A helical surface that mixes greasy and charged side chains poses a double problem for a binder, which must cover the nonpolar parts without burying a charge that has no partner. The site here was such a surface on uL22, a protein of the bacterial large ribosomal subunit, and the binder was a nanobody. All structures and binding outcomes below came from a predictive model, and none was measured in an experiment.

Target sequence: MQATAILKYIHLSPQKGRLVADQIRGLPVAQALEVLQFSGKKAAGPLRKAVESAIANAEHNEGADVDELRIASVCVDHGPTTKRWRARAKGRVARIKKRTSHITVTVSDVEKASSKKAETGKDKQENK

Starting nanobody: EVQLVESGGGLVQAGGSLRLSCVASGIIDDTHTMAWYRQPPGNERDWVATIFRKFTLYADSVKGRFTVSRDNAKNTLYLQMNSLEPEDTATYYCWDWDRRIWGQGTLVTVSS

Predicted structure:
Amino acid sequence: MQATAILKYIHLSPQKGRLVADQIRGLPVAQALEVLQFSGKKAAGPLRKAVESAIANAEHNEGADVDELRIASVCVDHGPTTKRWRARAKGRVARIKKRTSHITVTVSDVEKASSKKAETGKDKQENK
Amino acid sequence: EVQLVESGGGLVQAGGSLRLSCVASGIIDDTHTMAWYRQPPGNERDWVATIFRKFTLYADSVKGRFTVSRDNAKNTLYLQMNSLEPEDTATYYCWDWDRRIWGQGTLVTVSS
């Protein structure tokens, strides 16, 4: 089973978000949360919230056992950039840009699939 | 500015039980992610358990022995520790992930 959570309009650079996302991809959810808790990176907070929401969705929709869940995918995409103009003293205008990201986390209780097809010289991985 | 105050630590013999409390001066409801950490003497702070919404997660070393819970009406987080062993000796800290604040810690000593 899989469950997904999306957090939109996060004030976070997508590039910096992806660096942290890479650190948790594929991990059991407990370990992923631990990595995020010890991370000093700004992206850790939003990513943790996304992971927590995906866990809740998995339990709610499928009755999943949280202890069996892993991070199946993590994507950090560009969101809208908000531009604002402020009137200032003496008629000046200051422009403010705020980048945003959309974070998508998918959790699953299916481990990364091992190769199901034996290959020449590989009989060592007959674990099905 | 929310504060977390842990209590309930003390000296207990191996095999015994303790219940730790962490009282928050602000609201900690089902939308807050709260955790317990512990720092054994001379070692780094280790994750123990996390609670968010109705979900609980545990470090492998305490799974089956420790139970985290909370009382939203009292803004209190609990850690029930059973079957304690000397390796559980540490200062236990309450952590509010959403506010990024620690409590002061409460010492648990487990003797043989």
């Amino acid at each position: 089973m899989q469950a997904t959570a999306i957090l939109k309009y996060i004030h976070l650079s997508p590039q910096k978000g992806r660096l942290v996302a890479d650190q948790i991809r594929g991990l059991p959810v407990a370990q992923a949360l631990e990595v995020l808790q010890f991370s000093g990176k700004k992206a850790a907070g939003p990513l943790r919230k996304a992971v927590e929401s995906a866990i809740a969705n998995a339990e709610h929709n499928e009755g999943a056992d949280v202890d069996e869940l892993r991070i199946a995918s993590v994507c950090v995409d560009h969101g809208p950039t908000t531009k604002r103009w402020r009137a200032r003293a003496k008629g000046r205008v200051a422009r403010i840009k705020k980048r945003t990201s959309h974070i998508t986390v998918t959790v699953s209780d299916v481990e990364k699939a091992s190769s199901k097809k034996a290959e020449t010289g590989k009989d060592k991985q007959e674990n099905k | 500015e929310v504060q977390l105050v842990e209590s309930g630590g003390g000296l207990v013999q191996a095999g015994g039980s303790l219940r730790l409390s962490c009282v928050a001066s602000g609201i900690i409801d089902d939308t807050h992610t709260m955790a317990w950490y512990r720092q054994p003497p001379g070692n780094e702070r280790d994750w123990v358990a996390t609670i968010f919404r109705k979900f609980t997660l545990y470090a492998d070393s305490v799974k089956g022995r420790f139970t985290v819970s909370r009382d939203n009406a009292k803004n209190t987080l609990y850690l029930q520790m059973n079957s304690l062993e000397p390796e559980d000796t540490a200062t236990y800290y309450c952590w509010d992930w959403d506010r990024r604040i620690w409590g002061q810690g409460t010492l648990v000593t487990v003797s043989s």

Residues are numbered sequentially along each chain, with no antibody numbering scheme. At the start, the nanobody's CDR2 covered a largely nonpolar stretch, with F52 against target E52 and I55, F55 against target A56, E59 and V66, and L57 against target A30 and V66. In CDR3, W97 lay on target L36, Q37 and R48, while D98 formed a salt bridge with target K49. Each variant was built on the best design so far, called the template. Substitutions always refer to the nanobody.

T31S + H32Y + F55V ranked better than the starting design. In CDR1, S31 gained a backbone hydrogen bond to target K49, while position 32 had no steady contact before or after. The smaller V55 gave up target E59 and V66 and settled on I55 and A56, a reasonable match for a compact nonpolar group. The gain came despite the loss of the salt bridge from nanobody K54 to target E59 and of the packing of framework Y37 on target Q37. No single substitution could be credited, and all three entered the template.

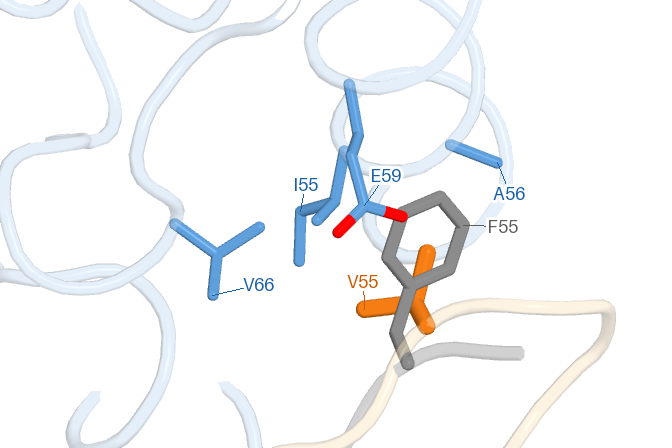
F55V is shown near target I55, A56, E59 and V66, with the old side chain gray, the new one orange and target residues blue. The close-ups each come from a single predicted structure, whose polar contacts are dashed; a bond that most other predictions lack is treated as absent in the text.

F52L + L57G was strongly disfavored by the calculation. The model could no longer place the nanobody with confidence, so there were no new contacts to read. In the template, F52 had rested on target L33, E52 and I55, and L57 on target A30 and V66. Shrinking one side chain and deleting the other probably removed too much nonpolar surface.

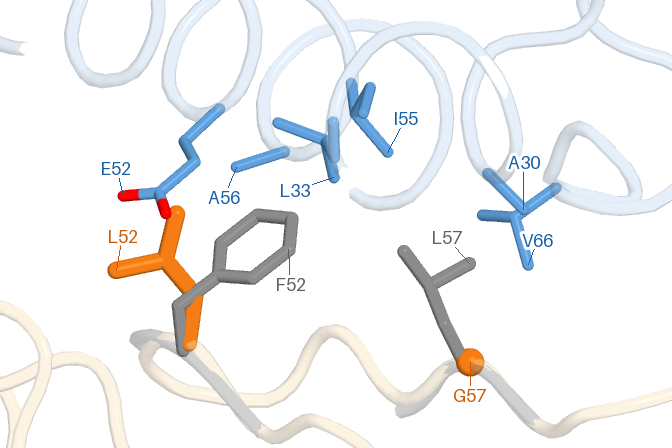
F52L + L57G is overlaid on the template's pose, beside target A30, L33, E52, I55 and V66.

V55E + W95Q ranked far worse and gave no reliable binding mode. Glutamate put a charge where valine had touched target I55 and A56, with the acidic E52 and E59 of the target nearby. In CDR3, glutamine replaced a ring that had leaned on target Q37. Either change could have been responsible, although the charge was an obvious chemical mismatch.

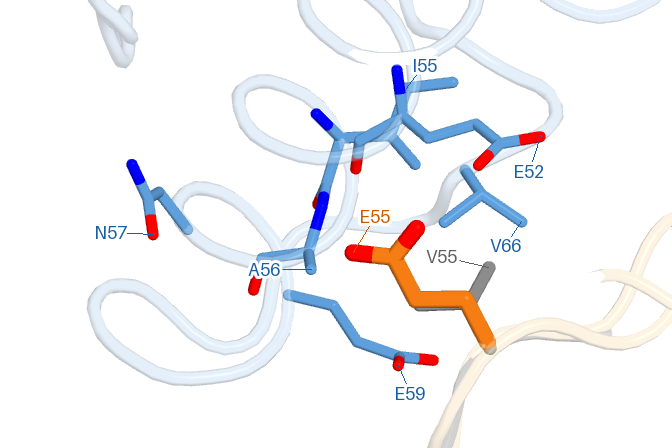
V55E is superimposed on the template's pose, near target E52, I55, A56 and E59.

The calculation favored R53L + W97Q. Arginine 53 had hydrogen-bonded to target S53 and packed on A56, and leucine kept only the packing, which suits an alanine's methyl group. Q97 stayed against target Q37 and R48 but lost the tryptophan's contact with L36. The pose also shifted, so the benefit may have come from how the whole nanobody sat, since the local losses did not explain it. This variant became the template.

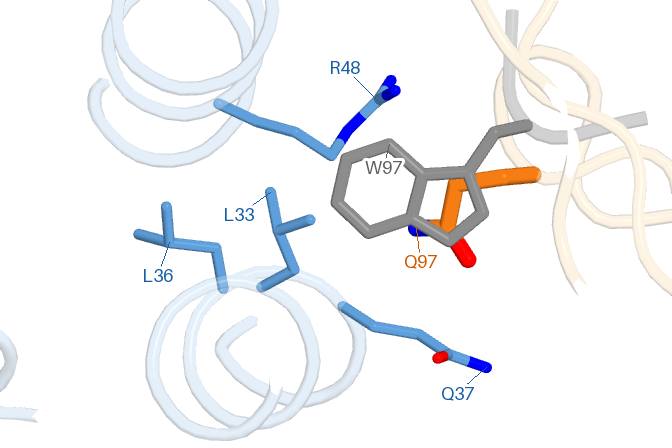
W97Q is shown with target L33, L36, Q37 and R48.

L53F + D98E ranked worse. Phenylalanine only grazed target A56, where leucine had packed. D98 had by now been paired with target R48, and the longer glutamate reached both R48 and K49, but it also came close to the like charge of target E52. That repulsion or the poorer fit at 53 may have outweighed the added salt bridge and a new contact between nanobody V55 and target V66.

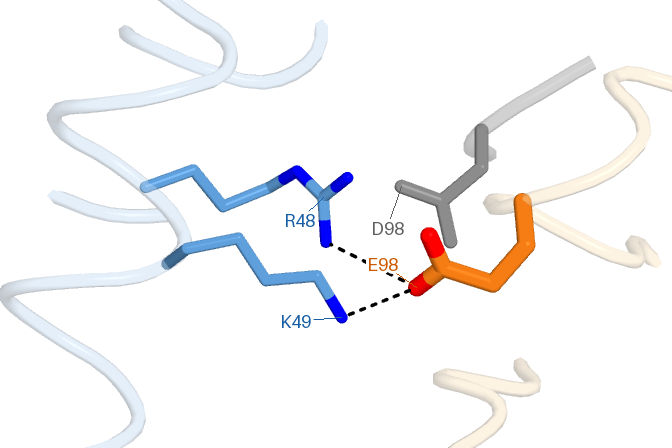
D98E is shown beside target R48 and K49.

With F52D + D98S, the ranking fell sharply and the complex became uncertain. Aspartate replaced the ring that had covered target L33 and I55, and would have brought a negative charge up to target E52. Serine, meanwhile, could not keep the salt bridge to target R48. Both were plausible liabilities.

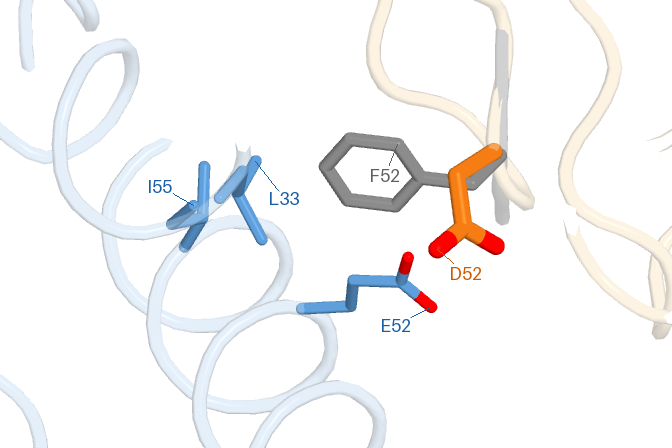
F52D is laid over the template's pose, with target L33, E52 and I55.

F52W + R100K was also heavily disfavored, leaving no dependable pose. Tryptophan kept position 52 aromatic, but its larger ring system may not have fitted among target L33, E52 and I55. R100 in CDR3 had only brushed target Q37 and lysine preserved its charge, so position 52 was the likelier cause.

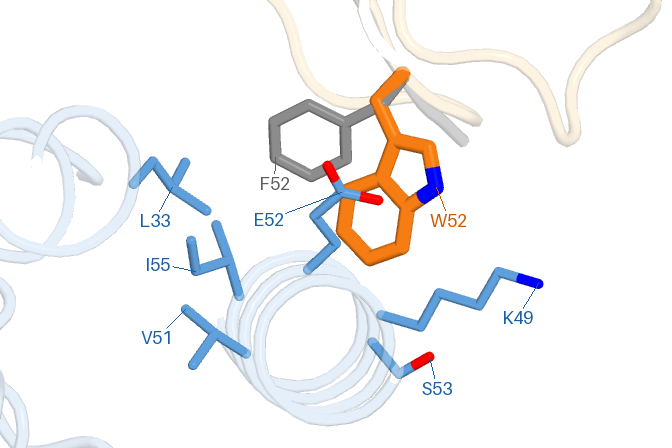
F52W is placed on the template's pose, among target residues including L33, E52 and I55.

F52M + R100K ranked far below the template, again without a settled complex. Methionine is nonpolar and close to phenylalanine in volume, but it is flexible and has no flat face to lay on target L33 and I55. This suggested that shape mattered as well as greasiness, although the repeated R100K could not be ruled out.

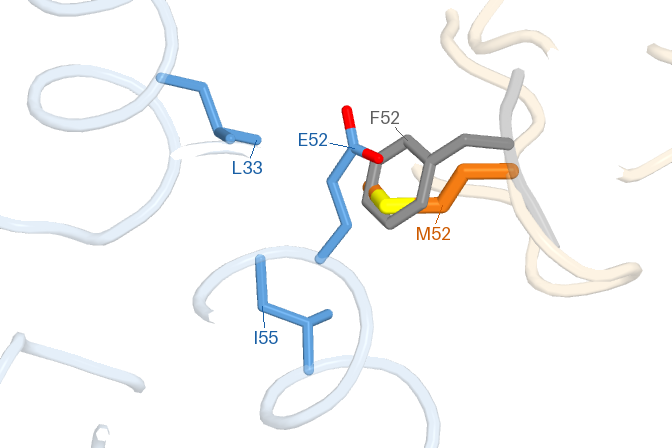
F52M is shown with target L33, E52 and I55.

The calculation strongly disfavored F52L + Q97D + D98Y and found no convincing placement. Besides losing the ring at 52, the variant changed the glutamine that had lain on target Q37 and R48 and removed the aspartate paired with R48. Moving the negative charge one position along the loop did not rescue this combination.

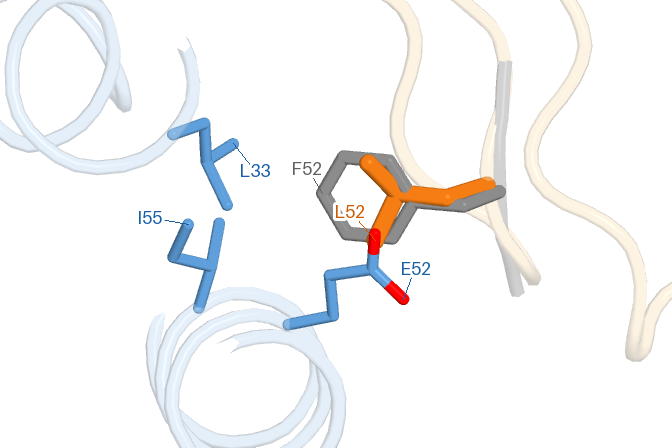
F52L is overlaid on the template's pose, facing target L33, E52 and I55.

L53S + V55F ranked much worse, with the nanobody's position left in doubt. Both original side chains had packed on target A56, and serine offered little to cover it. Phenylalanine at 55 had been compatible with the starting pose, so it was not excluded in itself, but it may have suited the shifted pose or its new neighbor poorly.

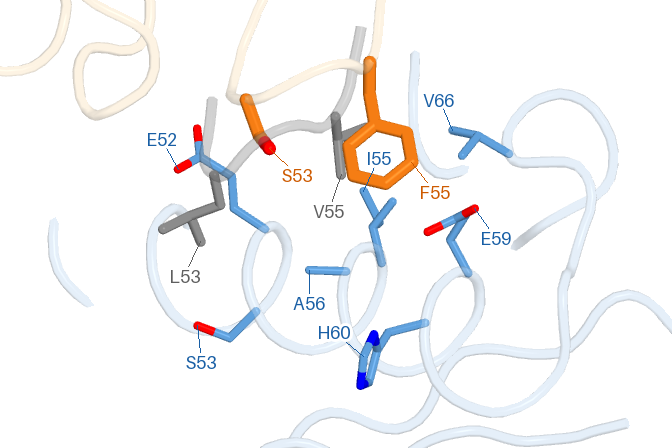
L53S + V55F is shown near target E52, S53, I55, A56, E59 and V66.

W95H + R100L was favored by the calculation. W95 had been making only slight contact with target Q37, whereas the smaller, polar histidine hydrogen-bonded to it. L100 stayed as marginal to that residue as arginine had been. Framework Y37 gained a hydrogen bond to target E34 and packing on E34 and F38, while nanobody Q97 stopped packing on target R48. The new polar contacts offered a plausible explanation, and both substitutions were carried into the template.

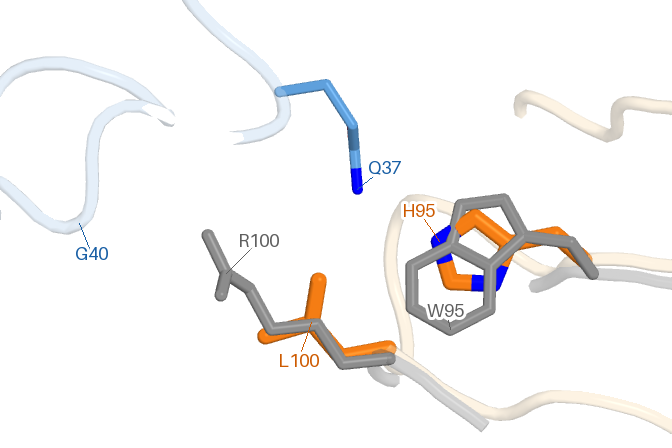
W95H + R100L is shown with target Q37 and G40.

Q97W + L100R left the ranking essentially unchanged. Tryptophan packed on target L33, Q37 and R48, in place of glutamine's packing on Q37 and backbone hydrogen bond to R48. The restored arginine made no steady contact. Unless the two effects cancelled, both positions had some latitude, which hinted that H95 had mattered more than L100 in the preceding gain. The template was kept.

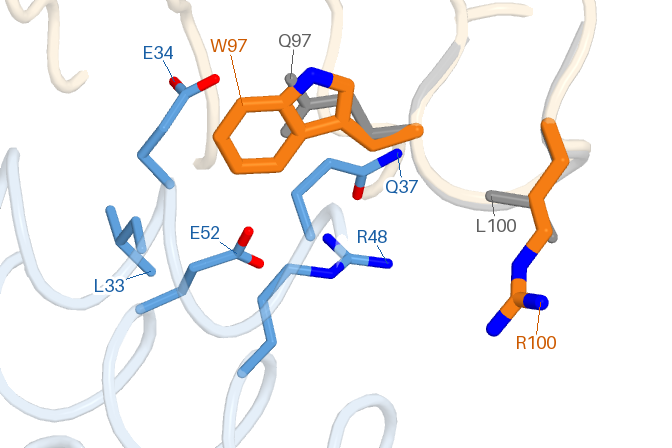
Q97W + L100R is shown near target L33, E34, Q37, R48 and E52.

F52W + D98W ranked far worse, and no trustworthy pose emerged. D98 in this template formed salt bridges with both target R48 and K49, which tryptophan could not replace. The variant also repeated the enlargement at 52, so crowding and lost charge pairing were both possible causes.

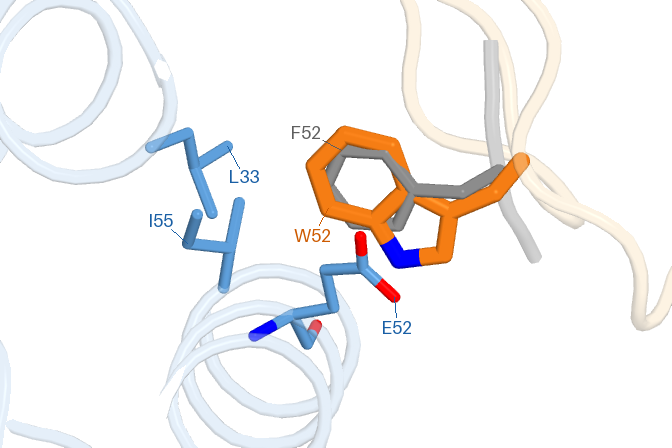
F52W is superimposed on the template's pose, next to target L33, E52 and I55.

F52L + K54M + D98S was disfavored by a wide margin and had no well-defined complex. K54 in CDR2 had been only just in reach of target E59, so it probably had little to lose. The ring on target L33 and I55 and the acid facing target R48 and K49 were the more likely losses.

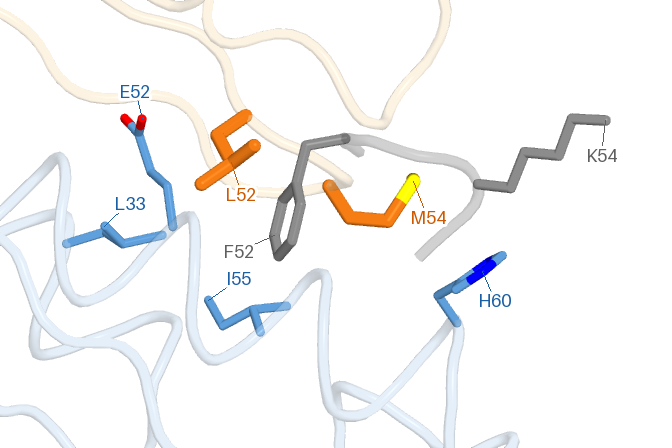
F52L + K54M is shown with target L33, E52, I55 and H60.

L53R + Q97P ranked worse. Arginine still packed on target A56, as leucine had. Proline, which has no backbone NH and restricts a loop's shape, touched target R48 but lost the backbone hydrogen bond to it and the packing on Q37. Nanobody V55 gained target I55, but S31 lost its bond to target K49 and Y37 let go of target E34. The scattered losses suggested a small reseating of the whole interface.

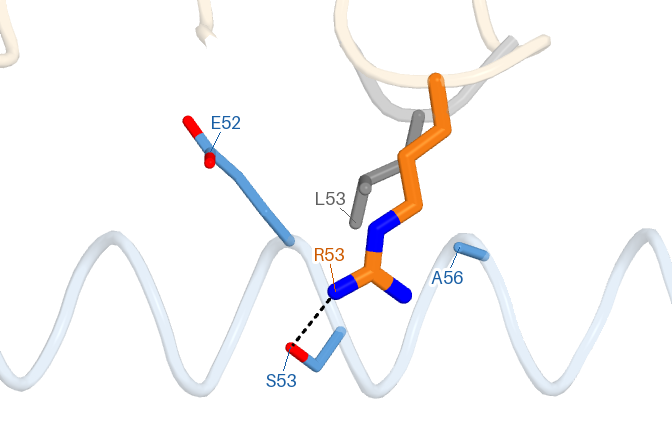
L53R is shown beside target E52, S53 and A56.

For S31I + T33V + V55L, the ranking dropped steeply and the pose became unreliable. T33 in CDR1 had hydrogen-bonded to target R48 and E52, and valine has nearly the same shape without the hydroxyl. That made it a natural suspect, though added bulk at 31, near target K49, or at 55, on target A56, could also have contributed.

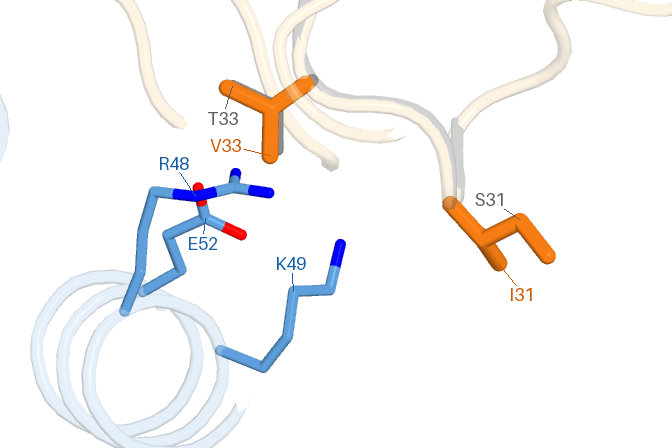
S31I + T33V is laid over the template's pose, near target R48, K49 and E52.

T33G + F52G + L57I was strongly disfavored, with no credible docking. The glycines removed both side chains that had packed on target E52, along with the threonine's hydrogen bonds and the ring's cover of target L33 and I55. Any effect of isoleucine near target V66 could not be separated from those deletions.

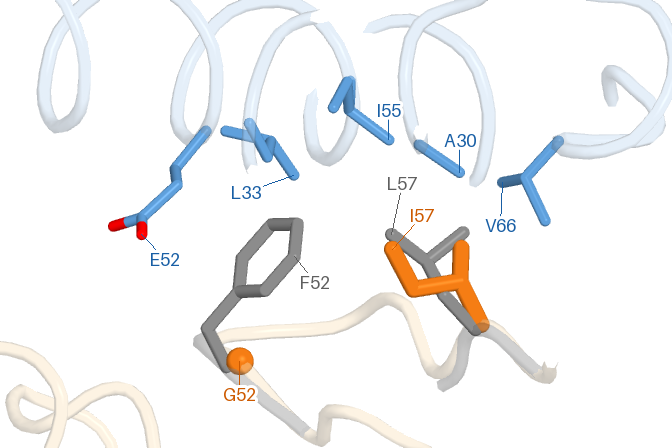
F52G + L57I is overlaid on the template's pose, with target A30, L33, E52, I55 and V66.

F52T + L57Y + L100E ranked far worse and likewise left the placement unresolved. Threonine was probably too small and polar to cover target L33 and I55, and tyrosine put a bulky ring where leucine had met target V66. Glutamate added a charge at the edge of the interface, with an effect that could not be isolated.

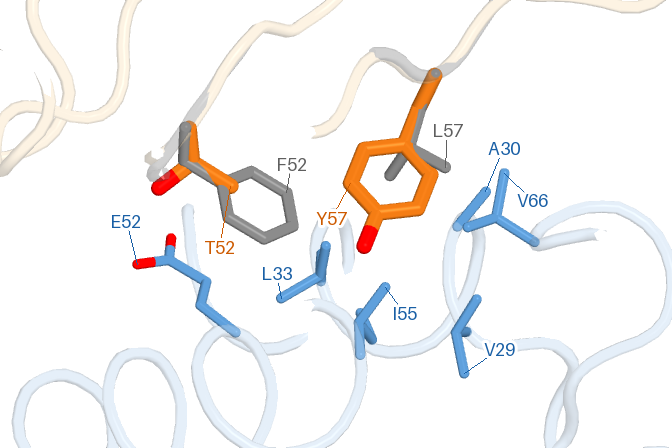
F52T + L57Y is placed on the template's pose, near target V29, A30, L33, E52, I55 and V66.

The best design was therefore the W95H + R100L variant, which also carried T31S + H32Y + F55V and R53L + W97Q. It ranked far better than the start, and its predicted interface was confident.

Final nanobody: EVQLVESGGGLVQAGGSLRLSCVASGIIDDSYTMAWYRQPPGNERDWVATIFLKVTLYADSVKGRFTVSRDNAKNTLYLQMNSLEPEDTATYYCHDQDRLIWGQGTLVTVSS

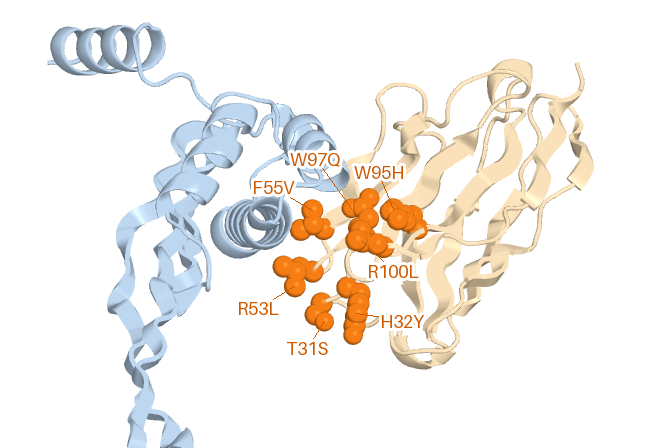
The final complex is shown with the target pale blue, the nanobody pale orange and side chains that differ from the start as orange spheres.

For this target, the predictions favored a nonpolar CDR2 built around F52, lying on target L33, E52 and I55. Every variant that replaced this phenylalanine lost its pose, although none changed it alone. Around it, the preferred design had modest aliphatic side chains, with L53 and V55 on target A56 and L57 on target V66.

The polar part of the site was best served by matched partners: a hydroxyl at nanobody 33 for target R48 and E52, an aspartate at 98 for target R48 and K49, and a histidine at 95 for target Q37. The framework also contributed, with Y37 on target E34 and F38, W47 on target A30 and E34, W102 on target F38, and K63 paired with target D67. Position 97 appeared to accept glutamine or tryptophan, and position 100 leucine or arginine. With the caution that substitutions always came in groups, the predictions argued against replacing F52, putting acids on the nonpolar patch, removing the hydroxyl at 33 or the charge at 98, and placing proline at 97.